Scientist: The site on this Helicobacter RelE/ParE family toxin, from a type II toxin-antitoxin system, poses a mixed chemical problem: its helices put acidic and basic side chains right beside greasy ones, and a binder has to accommodate them all.

The target is: MYKVEVTNKASKELDKIIESNPGRGRQIEILLYETLPNTPNPFALPNAKKLKSEENKYRWRVGNYRVIGEVYNNILTIEIIKIANRKDAY

The starting minibinder, 77 residues long, is: MSSRLSEEERRRIDEIVSELRRLLRAGQQRRAEELLRRAGLSPKKARYIADAIKDFGLEQVAYRHLAREMERKRRQQ

Computed backbone of the complex, before any changes:
Amino acid sequence: MYKVEVTNKASKELDKIIESNPGRGRQIEILLYETLPNTPNPFALPNAKKLKSEENKYRWRVGNYRVIGEVYNNILTIEIIKIANRKDAY
Amino acid sequence: MSSRLSEEERRRIDEIVSELRRLLRAGQQRRAEELLRRAGLSPKKARYIADAIKDFGLEQVAYRHLAREMERKRRQQ
Repeated sequence: MYKVEVTNKASKELDKIIESNPGRGRQIEILLYETLPNTPNPFALPNAKKLKSEENKYRWRVGNYRVIGEVYNNILTIEIIKIANRKDAY
Repeated sequence: MSSRLSEEERRRIDEIVSELRRLLRAGQQRRAEELLRRAGLSPKKARYIADAIKDFGLEQVAYRHLAREMERKRRQQ
């Protein structure tokens, strides 16, 4: 099982989402703190996708948002580095 | 990198989260929200966090917001 850490940047992005869209903010927090840490293989989830341009990075889709994490398998950790609307993620 | 909490700050957050768990299991949401407000969080944020724990068991939500509040207070000193 993986630990989930959130960078200061991603935490600020999440706070803005919670302020403007609290329902979606809640769904993202469920992903971060319930789904990912309680799924044996979170990278096989239907909403997961490996980022081809970056080694050891995955994204999880939540509505119009993308949750991007860097994977450190040696310490079983997913570090969430970006949470952005689809328009701003690209 | 992320929040850099001292061991003392981590222990304080753990204590708050434990008390939130106790209060919310006892159905005392108003007291849980007051505890969060006394820790420096706005009424809106306190309600949001208490709901997340009560409805979804998401105690880490409290940890994240409390950690950021402690970091904010350090920057103001």

Colleague: Every structure and outcome here is computed, with the predicted interface as the basis for comparison, and none is measured.

Scientist: If G57R is made in the binder, does binding suffer?

Colleague: No, predicted binding improves, and this mutant becomes the baseline, the design that further swaps build on. Neither glycine nor arginine at this loop position holds a steady contact, though binder Leu58 now reaches target Glu29. The benefit may be indirect.

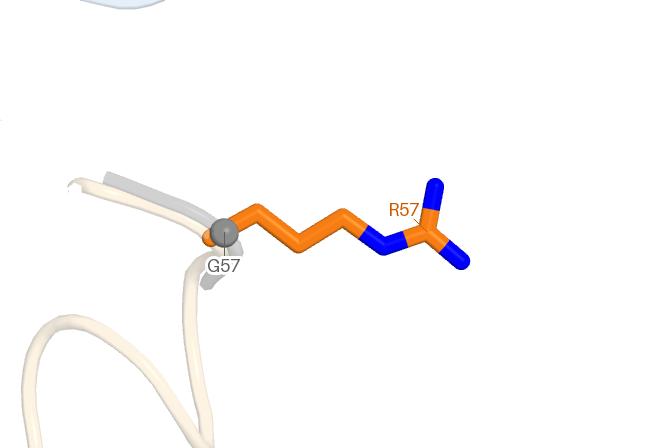
G57R, with the old residue gray and the new orange; target residues, blue in close-ups, are too distant to appear here. Throughout, dashed lines are the polar contacts of just the one model drawn; only those that persist from model to model count as bonds in the text.

Scientist: What's the effect of A52E?

Colleague: Negative, and strongly so in the prediction. Binder Ala52, in helix 3, only grazes target Arg26, and with glutamate there is no reliable binding pose. An acid near arginine sounds attractive, but there may be no room for it.

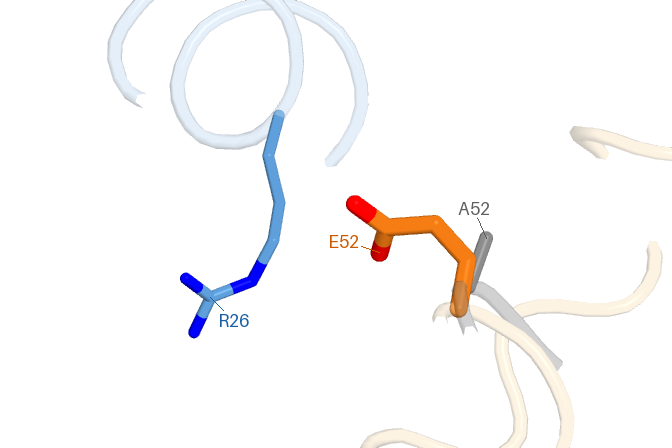
A52E beside target Arg26.

Scientist: With Y48Q+R68A, does the binder become less sticky?

Colleague: Yes, it's predicted to be less sticky. Binder Tyr48, in helix 3, lies against target Ile18, Arg26 and Glu29, hydrogen bonding with the latter two, while binder Arg68, in helix 4, pairs with target Asp15. The mutant can't be placed confidently, and either swap could be responsible.

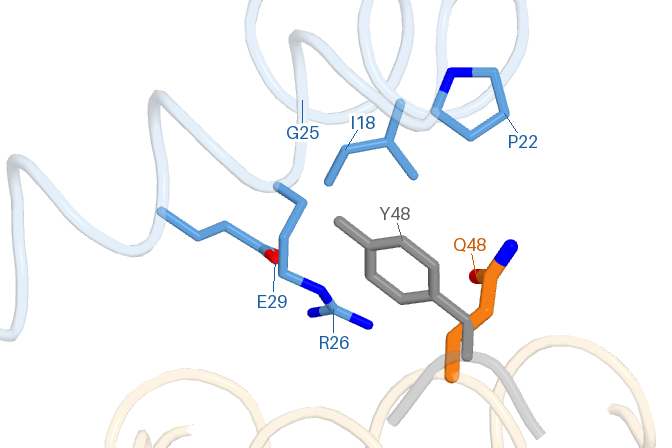
Y48Q among target Ile18, Pro22, Arg26 and Glu29.

Scientist: Would binding suffer with Y48I+Q60M?

Colleague: Yes, predicted binding suffers badly. Isoleucine lacks the ring and hydroxyl of binder Tyr48, and methionine replaces Gln60, which rests on target Tyr33 from helix 4. No dependable pose emerges. Greasiness alone may not replace tyrosine, though the second swap clouds that inference.

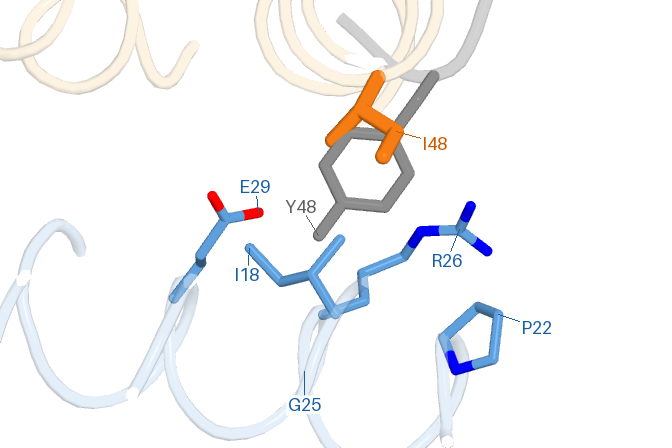
Y48I among target Ile18, Pro22, Arg26 and Glu29.

Scientist: What's the effect of D51L+R64M?

Colleague: About neutral in the prediction, so the baseline stays. Binder Arg64, in helix 4, forms salt bridges with target Asp15 and Glu29, hydrogen bonds to Ser11 and touches Leu14. Methionine leans on target Tyr33 instead, and binder Leu51 loses aspartate's faint touch on target Arg26. The pose shifts and some other contacts go, but binder Lys45 finds target Asp15 and binder His65 finds target Glu29, perhaps compensating.

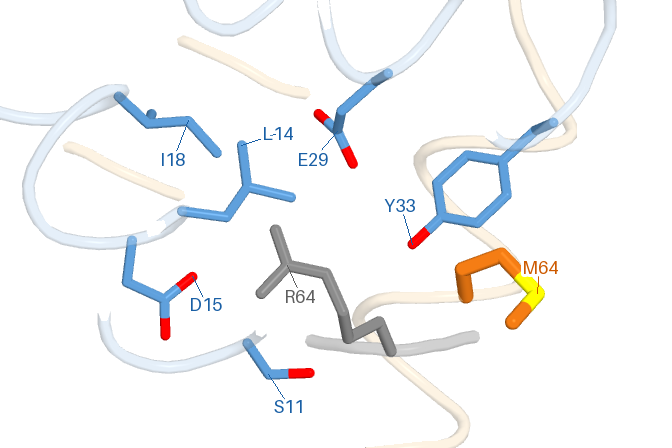
R64M with target Ser11, Asp15, Glu29 and Tyr33.

Scientist: Does K45R+K54R make the binder less sticky?

Colleague: No, it's predicted to be stickier, and both helix 3 swaps join the baseline. Binder Lys45 has no steady partner, whereas Arg45 forms salt bridges with target Asp15 and Glu19. Its broad guanidinium group suits neighboring acids. Position 54 makes no lasting contact either way, which points toward Arg45, although this pair doesn't isolate it.

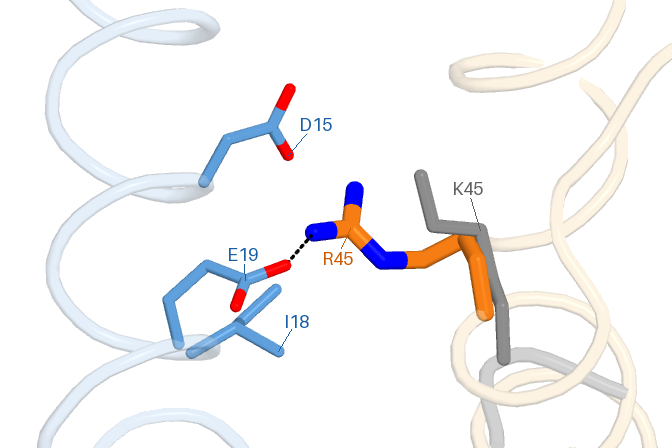
K45R with target Asp15, Ile18 and Glu19.

Scientist: If R64N is made, does binding suffer?

Colleague: Yes, modelled binding weakens. Asparagine touches and hydrogen bonds to target Tyr33 but gives up arginine's network with Ser11, Asp15 and Glu29. Binder Val61 also loses target Tyr33. A short, neutral amide seems a poor substitute, even with binder His65 now bonding to target Glu29.

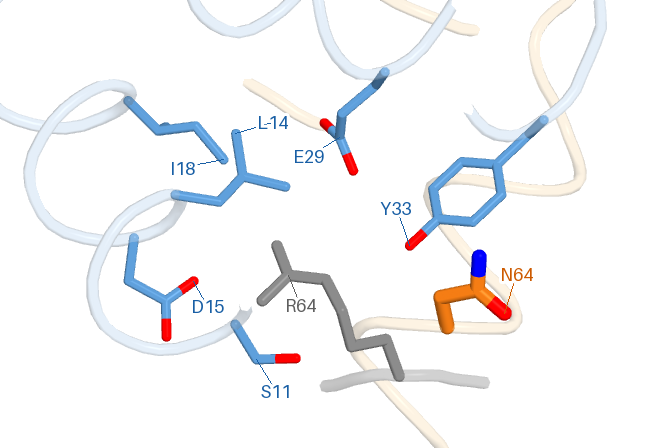
R64N with target Ser11, Asp15, Glu29 and Tyr33.

Scientist: What does Q60Y do to binding?

Colleague: Its predicted effect is negative. Both side chains sit against target Tyr33, but binder Val61 loses that ring, binder Phe56 loses target Ile30, and binder Arg64 loses a hydrogen bond to target Ser11. The bulkier tyrosine may unsettle the fit more than new contacts elsewhere can repay.

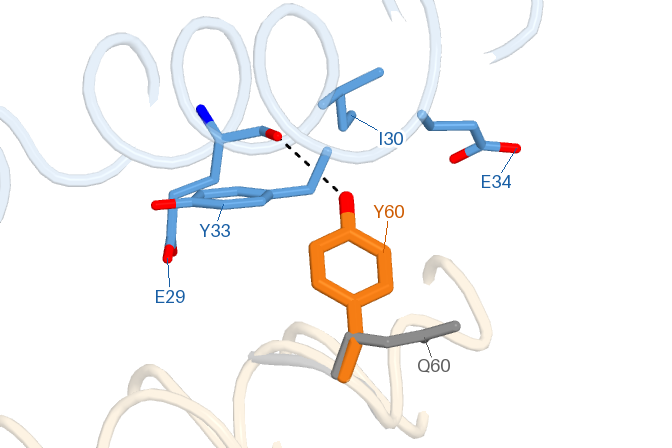
Q60Y near target Ile30, Tyr33 and Glu34, with the old binder superimposed on the new pose.

Scientist: Is the Y48Q+Q60V mutant less sticky?

Colleague: Yes, far less, by prediction. In this baseline, binder Tyr48 nestles among target Ile18, Pro22, Arg26 and Glu29, and binder Gln60 meets target Tyr33. With both replaced, the pose is uncertain. Every mutant lacking Tyr48 shares that problem, suggesting an anchor, though each carries another swap.

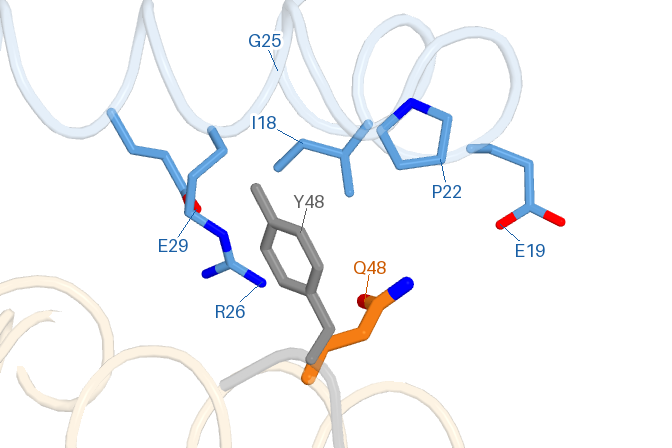
Y48Q with target Ile18, Glu19, Pro22, Arg26 and Glu29.

Scientist: Would H65K hurt binding?

Colleague: Yes, it's expected to. Binder His65, in helix 4, just brushes target Asp15 and Ile18. Lysine makes a salt bridge to that aspartate, but binder Arg45 loses its own, and binder Tyr48 loses a hydrogen bond to target Arg26's backbone. The two cations may be competing for one acid.

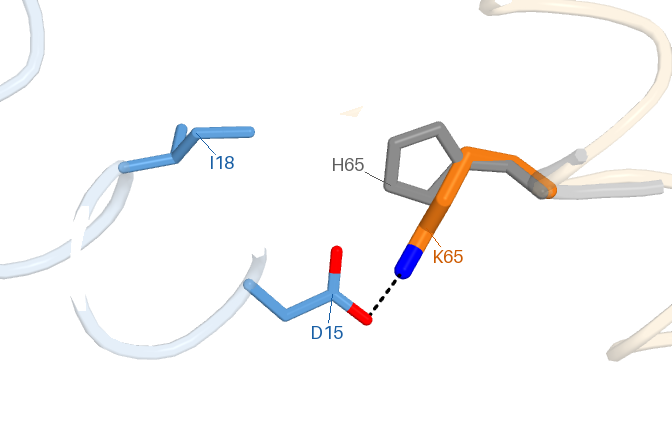
H65K beside target Asp15 and Ile18.

Scientist: What's the effect of R45S?

Colleague: Negative, as modelled. Serine is short and uncharged, and the salt bridges to target Asp15 and Glu19 disappear. A new contact between binder Met1 and target Glu5 apparently doesn't make up for them.

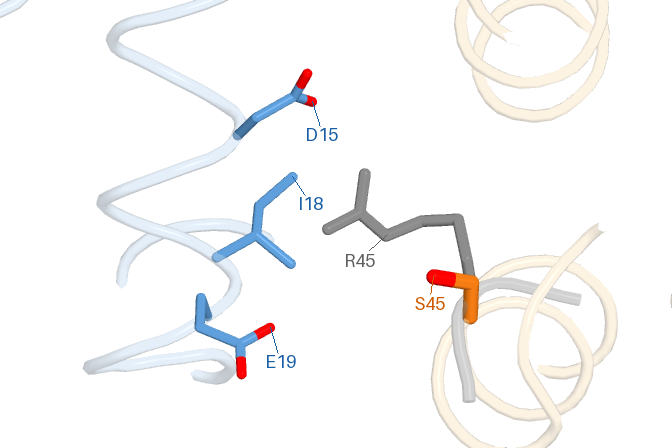
R45S with target Asp15, Ile18 and Glu19.

Scientist: And with R45A, is the binder less sticky?

Colleague: Yes, predicted stickiness drops. Alanine loses the same salt bridges, and binder Tyr48's bond to the backbone of target Arg26 goes too. Polar or nonpolar, a small residue falls short here, which suggests that reaching those acids matters.

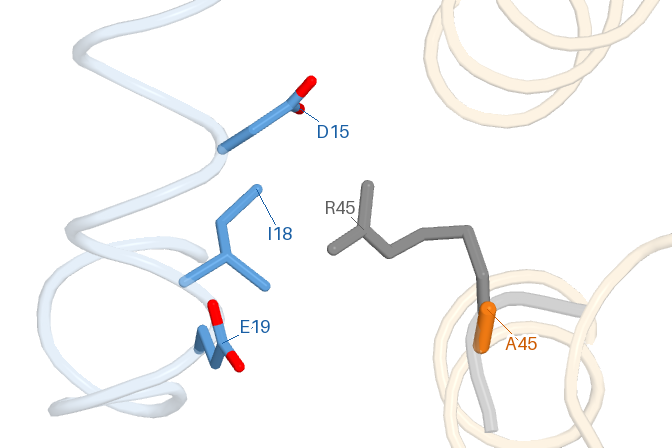
R45A with target Asp15, Ile18 and Glu19.

Scientist: If A52D is made, does binding suffer?

Colleague: Yes, severely in the prediction. Alanine's light touch on target Arg26 gives way to a binder with no trustworthy pose. Aspartate is shorter than glutamate yet fares similarly. Crowding or the cost of burying a charge could explain both.

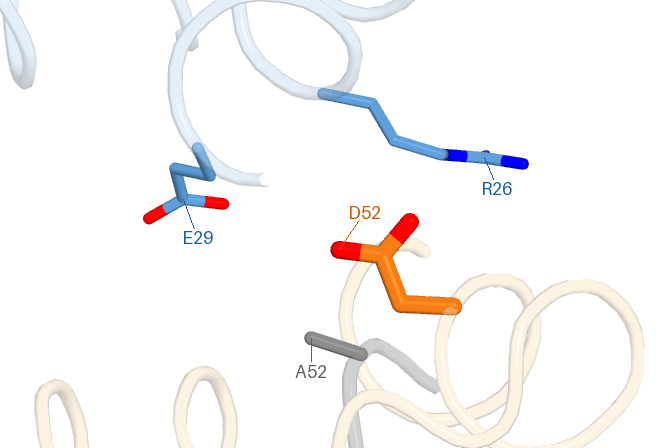
A52D near target Arg26 and Glu29.

Scientist: What's the effect of R64T?

Colleague: Strongly negative in the prediction, so it isn't carried forward. Threonine only rests on target Tyr33, without arginine's bonds to Ser11, Asp15 and Glu29. Binder Arg45 and His65 pick up contacts, apparently too little to compensate. Threonine lacks reach and charge, and its branching may also suit helix 4 poorly.

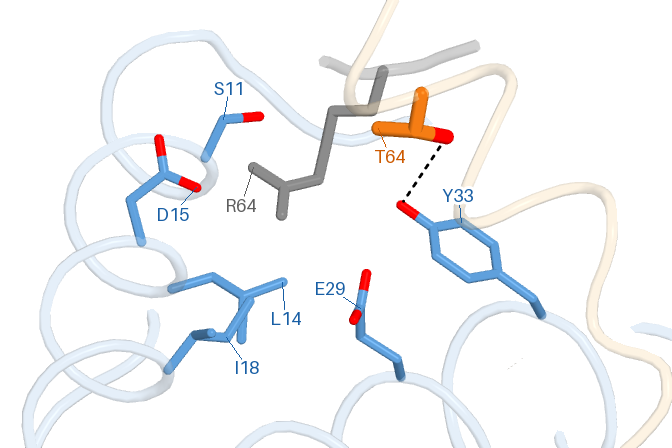
R64T with target Ser11, Asp15, Glu29 and Tyr33.

Scientist: Does D51E leave the binder less sticky?

Colleague: No, it's stickier by prediction, and the swap enters the baseline. This helix 3 position only skims target Arg26 with either acid, so the contacts don't explain the gain. Glutamate's greater preference for helices might contribute.

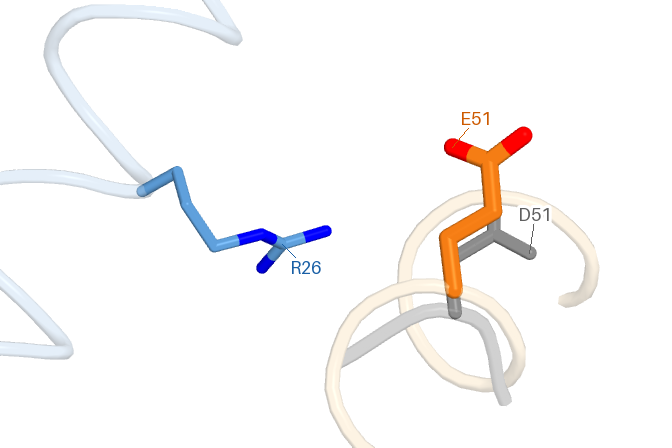
D51E beside target Arg26.

Scientist: Would binding suffer with A62L?

Colleague: Yes, greatly, as computed. Binder Ala62, in helix 4, has no steady target contact, yet leucine leaves the pose unresolved. No lost contact of alanine's accounts for that; the larger side chain may disrupt the binder's own packing.

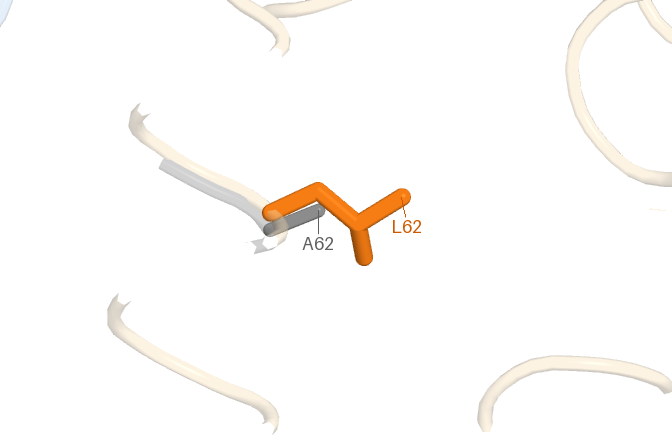
A62L, with no target residue near enough to draw.

Scientist: What's the effect of R64D?

Colleague: Negative: predicted binding falls sharply. Aspartate trades arginine's contacts with target Ser11, Leu14, Asp15 and Glu29 for a hydrogen bond to Tyr33, and binder Leu58 and Arg68 lose contacts too. Putting a negative charge near the target's acids probably adds repulsion.

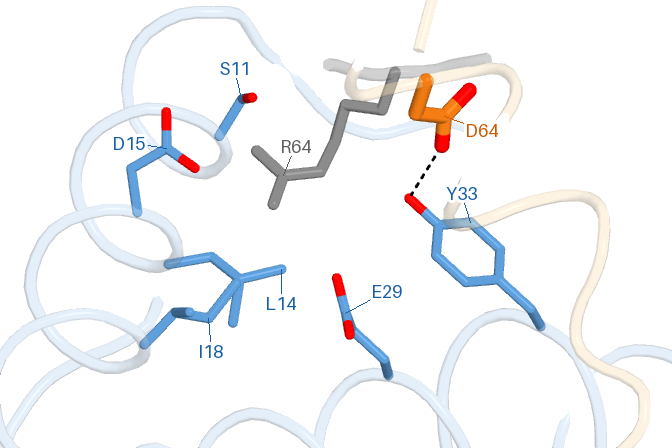
R64D with target Ser11, Asp15, Glu29 and Tyr33.

Scientist: Does R47A+F56P make the binder less sticky?

Colleague: No, it's predicted to be stickier, and both swaps are kept. Binder position 47, in helix 3, has no steady contact either way, and proline in the loop gives up Phe56's contacts with target Arg26 and Ile30. Binder Arg45 now lies against target Asp15 and Ile18, and binder Tyr48 against target Gly25, while some other contacts lapse. Proline may stiffen the loop, but neither swap can be credited alone.

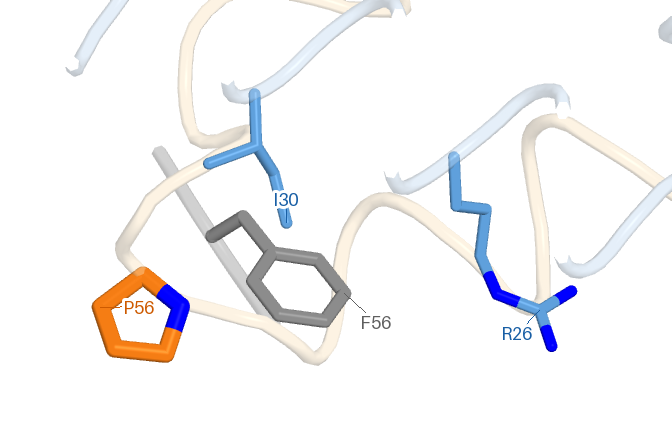
F56P near target Arg26 and Ile30.

Scientist: If R68Q is made, does binding suffer?

Colleague: No, predicted binding holds about steady, and the baseline is unchanged. Here binder Arg68 hydrogen bonds to target Ser11, which glutamine merely grazes. That bond seems to contribute little.

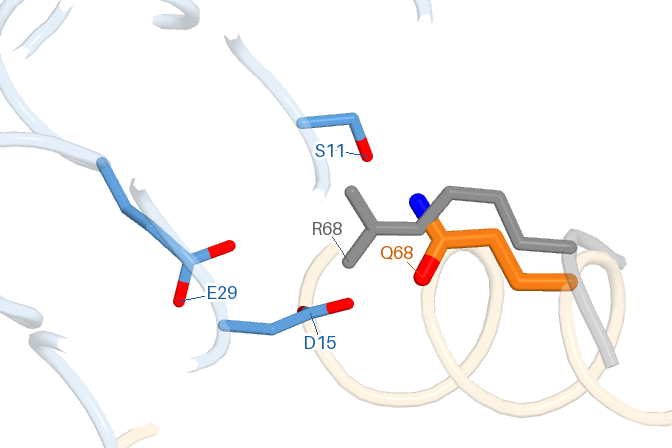
R68Q with target Ser11, Asp15 and Glu29.

Scientist: Which design comes out best overall?

Colleague: The one carrying K45R+R47A+D51E+K54R+F56P+G57R. It's predicted to bind far better than the start, with a confidently modelled interface.

Its sequence is: MSSRLSEEERRRIDEIVSELRRLLRAGQQRRAEELLRRAGLSPKRAAYIAEAIRDPRLEQVAYRHLAREMERKRRQQ

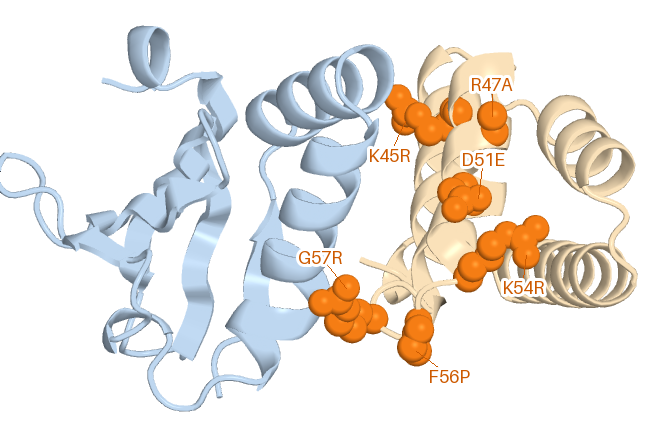
The final complex, with the target pale blue, the binder pale orange and side chains that differ from the start as orange spheres.

Scientist: So what does this target want from a binder?

Colleague: The predictions favor tyrosine at binder position 48, lying among target Ile18, Pro22, Gly25 and Arg26 and hydrogen bonding to Glu29 and the target backbone. They favor long cations facing the acids: binder Arg45 for target Asp15 and Glu19, and binder Arg64 for target Glu29, which binder His65 also engages. In the final loop, binder Arg57 and Leu58 provide packing around target Ile30, while binder Phe56 appears dispensable, and Arg68 in helix 4 can give way to glutamine.

They disfavor small residues at binder position 45 and short ones at 64, where methionine breaks even only in a double mutant with a shifted pose. They also argue against replacing Tyr48, or putting tyrosine at 60 or lysine at 65. At 51 they prefer glutamate to aspartate, but at 52 and 62 they favor keeping alanine, avoiding acids at the first and leucine at the second.